A phenylalanine on a helix of the target offers an aromatic face at one end of a site that continues across glycine- and proline-rich loops. The target is a YHS domain-containing protein from Alphaproteobacteria, and the binder is a 66-residue helical miniprotein. All structures and outcomes here are computed, and none has been measured.

Target sequence: MKRFAFAALAAISFGLPAFAGPQFVDQTGYAVSGYDVVAYRSLDQVAVGQPQAAAVPGRTDITAEYNGAKFAFFSEENRAKFLENPAYFVPQYDGHCAYGVSKGGKVPGNPNLWRIVDDRLYLNITKNVVSFWEEDIPGNINLAEGNWPGIEPKDASGNPIPNFTSSAPNN

Starting binder: MSELFKRIEQIDDPEIKFMLVLLLDVASKISKSPKFSDKEKKDKLKENFDDFKALIDFALEKKEQQ

Folding the sequences together gives this model.
Amino acid sequence: MKRFAFAALAAISFGLPAFAGPQFVDQTGYAVSGYDVVAYRSLDQVAVGQPQAAAVPGRTDITAEYNGAKFAFFSEENRAKFLENPAYFVPQYDGHCAYGVSKGGKVPGNPNLWRIVDDRLYLNITKNVVSFWEEDIPGNINLAEGNWPGIEPKDASGNPIPNFTSSAPNN
Amino acid sequence: MSELFKRIEQIDDPEIKFMLVLLLDVASKISKSPKFSDKEKKDKLKENFDDFKALIDFALEKKEQQ
Repeated sequence: MKRFAFAALAAISFGLPAFAGPQFVDQTGYAVSGYDVVAYRSLDQVAVGQPQAAAVPGRTDITAEYNGAKFAFFSEENRAKFLENPAYFVPQYDGHCAYGVSKGGKVPGNPNLWRIVDDRLYLNITKNVVSFWEEDIPGNINLAEGNWPGIEPKDASGNPIPNFTSSAPNN
Repeated sequence: MSELFKRIEQIDDPEIKFMLVLLLDVASKISKSPKFSDKEKKDKLKENFDDFKALIDFALEKKEQQ
């Protein structure tokens, strides 16, 4: 629990380098709806404006806990990679929609609407949101980074992804 | 329209309201986009409206379960 060690250190000092905000967990009981966060790095990423490959489901018998949430993995190898550096693999914004954060709020990220940018994993909530996030990825990330410190400590989204007709398939 | 307004008025969840605002922002951006043809705009606006309705239905269904 490396994040708890940081939290203990910050309780002594007034400058914690990072707070662990709550991870979004939906009705599956898993972070990222039980999709393997390591596996994204094995998928071929397509050009902006094209649909990405579907996320890889994790197994309920291959799990790890991080930031108060359970993550599932396709393989023991992926779980081992995750455990070596969990912060590297988890989606930005605690699994919330990156475009939503650029607009100042927490709403769920859809595991199938993903993109890796500068070695960081981002999720978005609908295909139309992806379209506008992708029109200016650096600008939207910059806005989200500015907003995130003020919203990170708030509760994670309390709703699952609605059954949107324009979304990639949900869990 | 009266039925839709009545359904919206029942929604108290601030997260769902933020999602509704997000979908309205997306509708505005679709309408103003220079990169989409008129047909593409129409198709995307229909999809966005269908998502808006699905979100309202979800919110009201959740409230009924409480």

Binder helix 2 runs from the target loop at S157–N159, past G100–V107, to that phenylalanine, F132. Helix 3 follows target P160–S166. Residues cited from 99 upward are the target's, and lower numbers are the binder's. Each variant is compared with the template, the best design so far.

After V26→T and D51→E, the predicted affinity for the target is lower. On helix 2, T26 keeps valine's contacts with target N128 and F132 but brings a hydroxyl to the aromatic ring. On helix 3, E51 trades aspartate's hydrogen bonds with T165 and S166 for bonding to N163. Either change could be responsible, and the template stays.

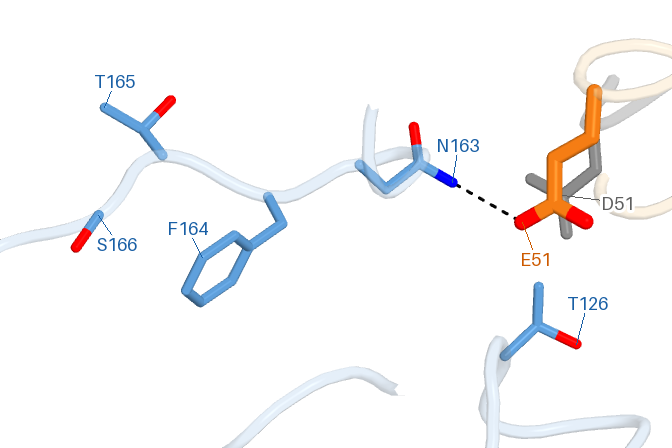
D51→E near target N163, T165 and S166, with the old side chain gray, the new one orange and target residues blue. Here and below, any dashes link polar atoms that lie close in one sampled model; a bond that most other predictions lack is treated as absent in the text.

Together, K29→V and K35→Y render the modelled binder less sticky toward the target. V29, on helix 2, still touches target F132 and removes a positive charge near K103. Y35, in the following loop, only grazes E135, as lysine did, but cannot complement its charge. The two effects are not separable, and neither mutation is kept.

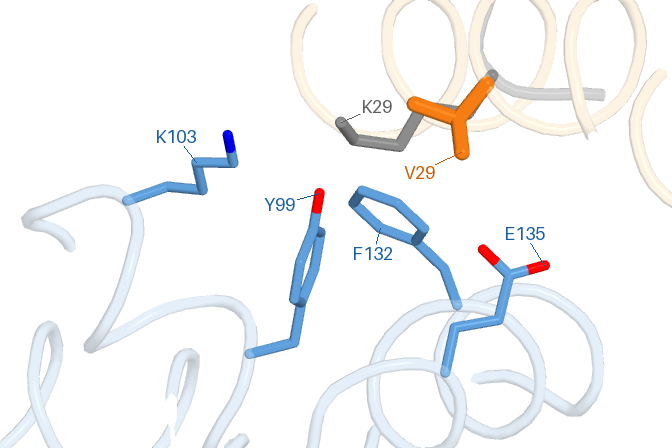
K29→V near target Y99, K103, F132 and E135.

According to the prediction, A54→V makes the binder no better or worse at holding the target. The larger helix 3 side chain reaches target N163 and F164, while neighboring L55 loses P162. Gain and loss may cancel, and alanine stays.

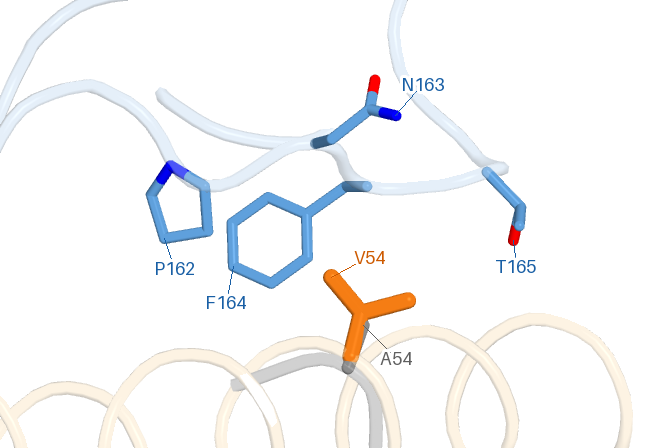
A54→V beside target P162–T165.

For K29→L, the computed verdict is an improved binder. Leucine keeps the contact with target F132 without placing a positive charge beside K103, which plausibly suits this spot. Elsewhere, M19 gains P108 and D25 loses its hydrogen bond to Y99. This variant becomes the template.

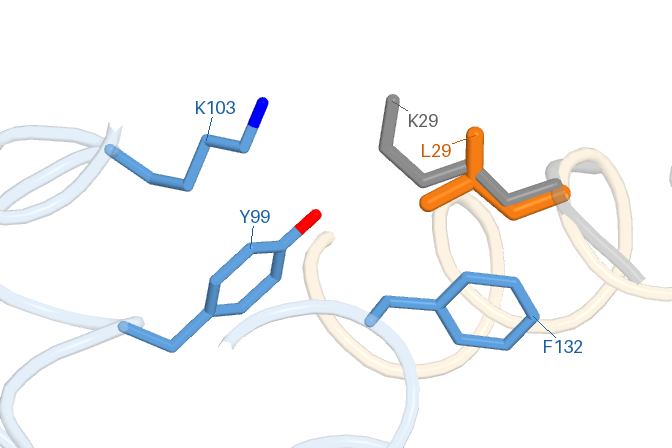
K29→L near target Y99, K103 and F132.

After E15→D, the predicted affinity is about the same. Early in helix 2, the shorter acid still hydrogen-bonds to target S157, N159 and the G158 backbone, so the loop appears to tolerate either length. The template keeps glutamate.

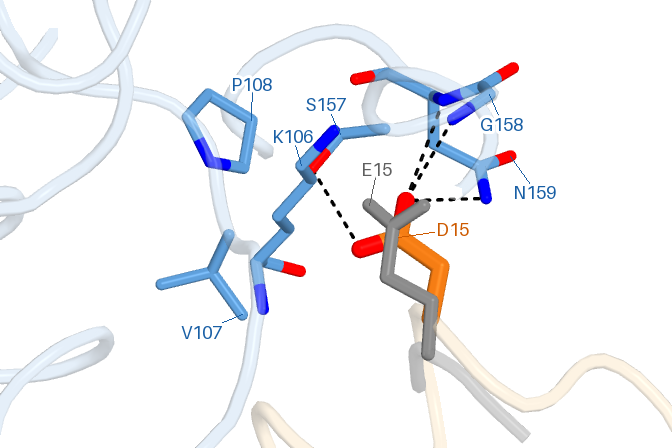
E15→D between target K106–P108 and S157–N159.

In the model, K44→L leaves the binder less sticky. This helix 3 lysine only brushes target N128 and S131, and with leucine the backbone hydrogen-bonds to N128. However, E15 loses its bond to G158, M19 loses P162 and F36 loses F132. These scattered losses suggest a shifted fit, and the mutation is dropped.

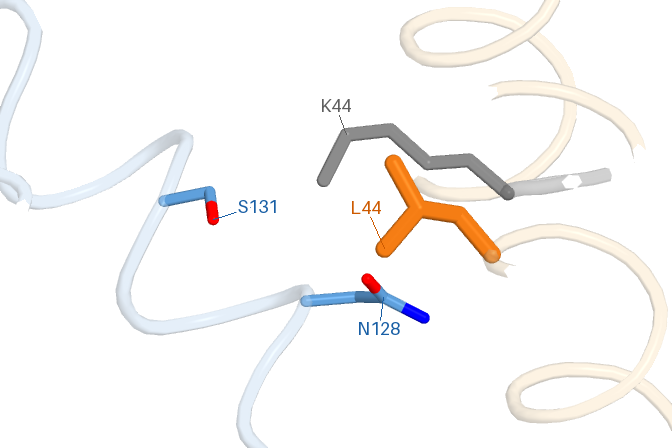
K44→L beside target N128 and S131.

L23→Q is predicted to make the binder worse at holding the target. Leucine on helix 2 rests against target F164, whereas glutamine finds no stable partner. Losing a nonpolar contact with the ring is the likely cost, and leucine stays.

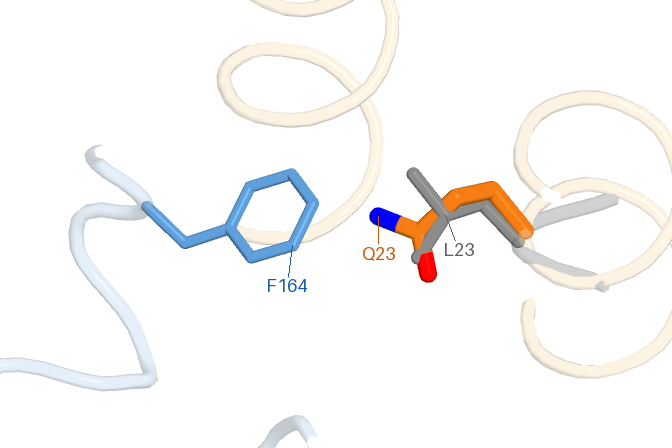
L23→Q beside target F164.

The I30→L variant is computed to be an equivalent binder. Both isomers meet target N128 and F132 from helix 2, so the position of the branch seems to matter little. K35 gains contact with E135, but the template is unchanged.

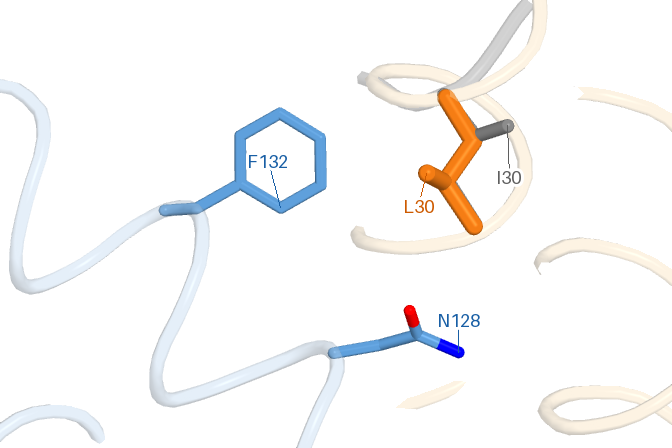
I30→L beside target N128 and F132.

After F18→W and I30→H, the predicted affinity is far lower. On helix 2, F18 lies across target G100, K103, G104, G105 and V107, where the glycines let a ring approach the backbone. Tryptophan loses G100 and V107, perhaps because it is too bulky. H30 retains N128 and F132 but is more polar than isoleucine. Either may contribute, and both are discarded.

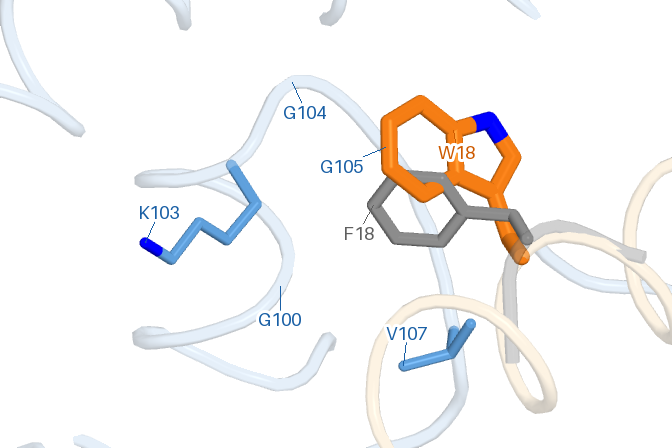
F18→W against target G100, K103–G105 and V107.

F18→M with D25→L renders the modelled binder no more or less sticky. Flexible methionine covers most of phenylalanine's patch, including target G100 and V107, though not G104. Further along helix 2, L25 settles against Y99 and K103, which aspartate hardly reached. One mutation may offset the other, and neither is adopted.

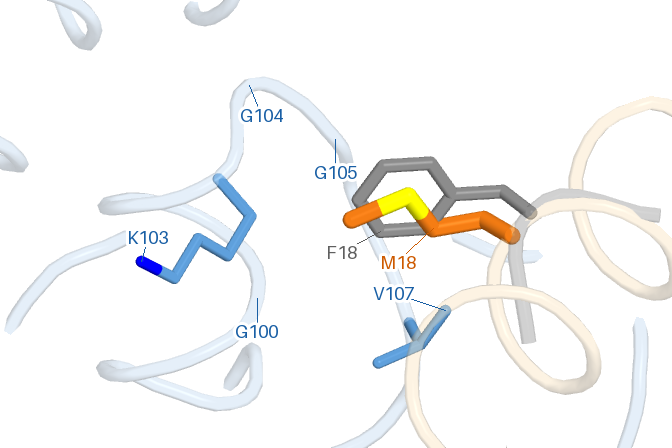
F18→M against target G100, K103–G105 and V107.

According to the prediction, E15→L makes the binder far worse at holding the target. Leucine touches target S157 but forfeits glutamate's hydrogen bonds to S157, G158 and N159, and distant F36 loses F132. Leaving the loop's polar groups without a partner probably explains the large drop. The template stays.

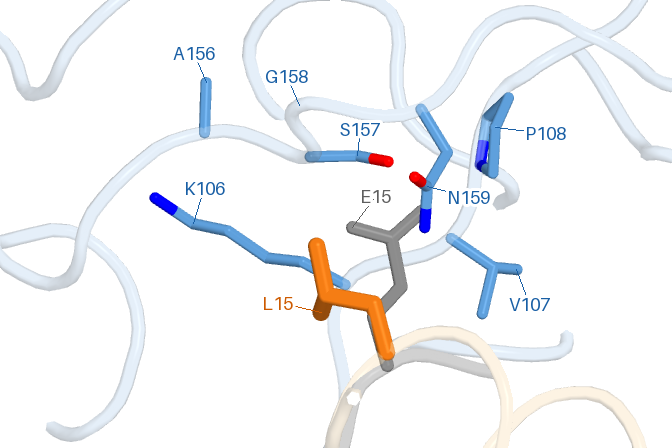
E15→L between target K106–P108 and A156–N159.

For E15→S with D51→E, the computed verdict is an improved binder. S15 hydrogen-bonds to target N159 through both side chain and backbone, suggesting that this position needs polarity more than charge. E51 leaves T165 and S166, lies against T126 and P162, and bonds to N163. Meanwhile M19 gains I125 and N159, and L22 gains V107. Since D51→E also appeared in an unfavorable pair, neither mutation can be credited alone. Both enter the template.

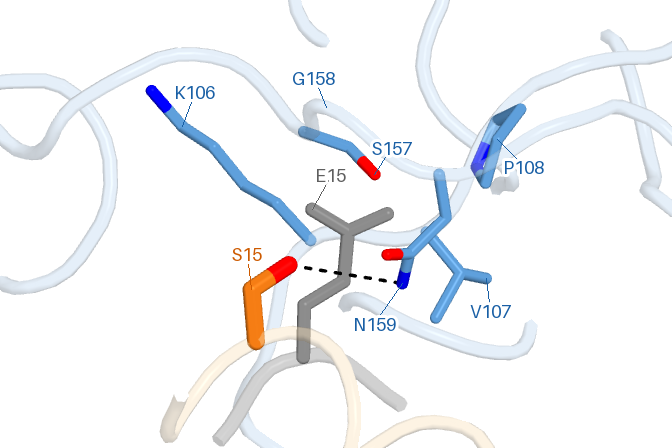
E15→S between target K106–P108 and S157–N159.

After M19→Q and F58→A, the predicted affinity is lower. On helix 2, glutamine keeps target V107 and I125 and bonds to N159, but loses methionine's contact with P162. On helix 3, alanine scarcely reaches P160, which phenylalanine covered. Both mutations reduce nonpolar contact with the prolines, a plausible shared cause, and neither is retained.

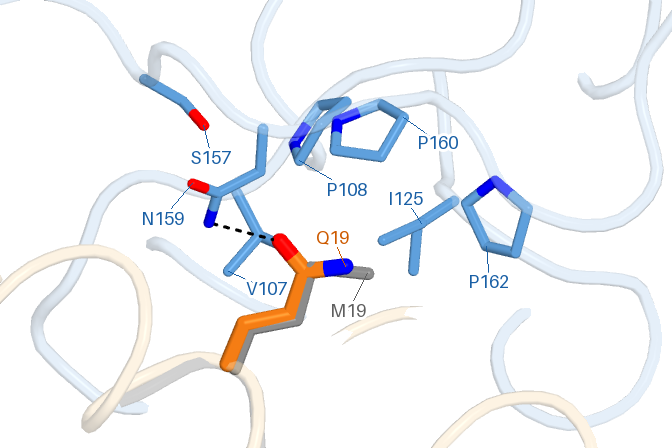
M19→Q among target V107, I125, N159 and P162.

The reversion L29→K leaves the modelled binder about as sticky as before. Lysine touches target F132 and again sits near the like charge of K103, while F18 loses G100. Leucine's earlier advantage thus seems to depend on the surrounding design, for reasons the contacts do not reveal. L29 stays.

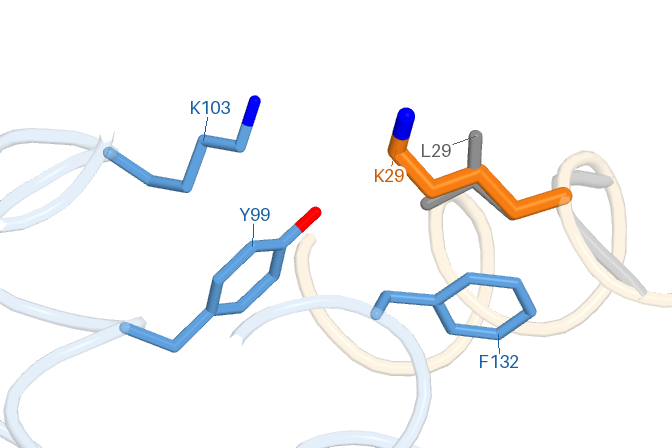
L29→K near target Y99, K103 and F132.

F18→Y with L29→K is predicted to make the binder worse at holding the target. Tyrosine hydrogen-bonds to the backbone of target G104 but gives up G100, K103 and V107. K29 bonds to Y99 while remaining close to K103. Because L29→K alone changes little, tyrosine is the likelier cause, its hydroxyl perhaps drawing the ring off its patch. The template stays.

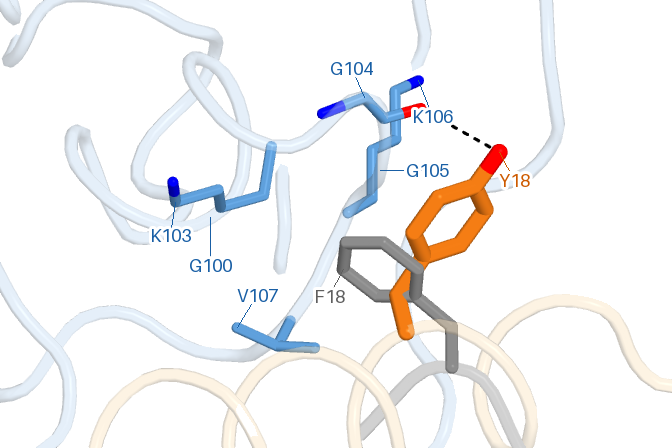
F18→Y against target G100 and K103–V107.

The V26→A variant is computed to be an impaired binder. Valine reaches target F132, whereas alanine falls almost out of range. No other contact changes, which points to lost nonpolar packing. Valine is kept.

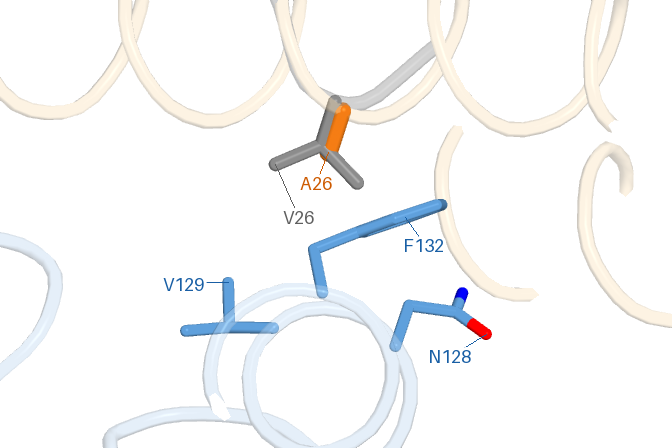
V26→A near target N128, V129 and F132.

After F18→Y and A54→E, the predicted affinity is lower. Tyrosine again bonds to target G104 at the expense of G100, K103 and V107, and position 54 has no lasting target contact with either residue. A new salt bridge from D25 to K103 does not make up the difference. The repeated pattern implicates tyrosine, although E54 may contribute, and the pair is discarded.

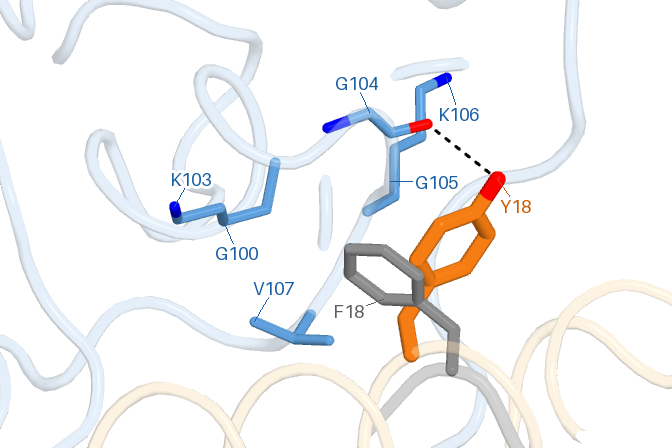
F18→Y beside target G100 and K103–V107.

The best design overall carries E15→S, K29→L and D51→E. It is predicted to bind far better than the starting binder, and its interface is modelled with confidence.

Final binder: MSELFKRIEQIDDPSIKFMLVLLLDVASLISKSPKFSDKEKKDKLKENFDEFKALIDFALEKKEQQ

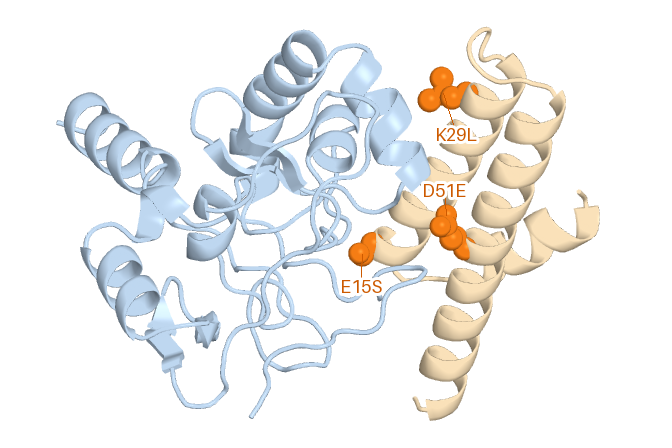
The final complex, with the target pale blue, the binder pale orange and side chains that differ from the start as orange spheres.

For this target, the predictions favor a mostly nonpolar helix 2 face with a hydrogen-bonding residue at its start. Binder position 15 should offer a polar partner to target N159, as serine, aspartate and glutamate do and leucine cannot. Position 18 favors phenylalanine across the G100–V107 patch. Methionine is tolerated alongside L25, whereas every variant with tyrosine or tryptophan fares worse, though each carries another mutation. M19, L22 and F58 supply nonpolar contact around target Y99, V107, I125, P160 and P162, and position 23 favors leucine over glutamine.

Around target F132, the predictions favor valine over alanine at binder position 26 and accept isoleucine or leucine at 30. Leucine at 29 helps in one setting and matches lysine in another. On helix 3, lysine is preferred to leucine at 44, and glutamate at 51, bonded to target N163, is supported only in combination with S15. The changes to avoid are those that remove hydrogen bonding to the N159 loop or pull nonpolar side chains away from the target's aromatic rings, prolines and glycine patch.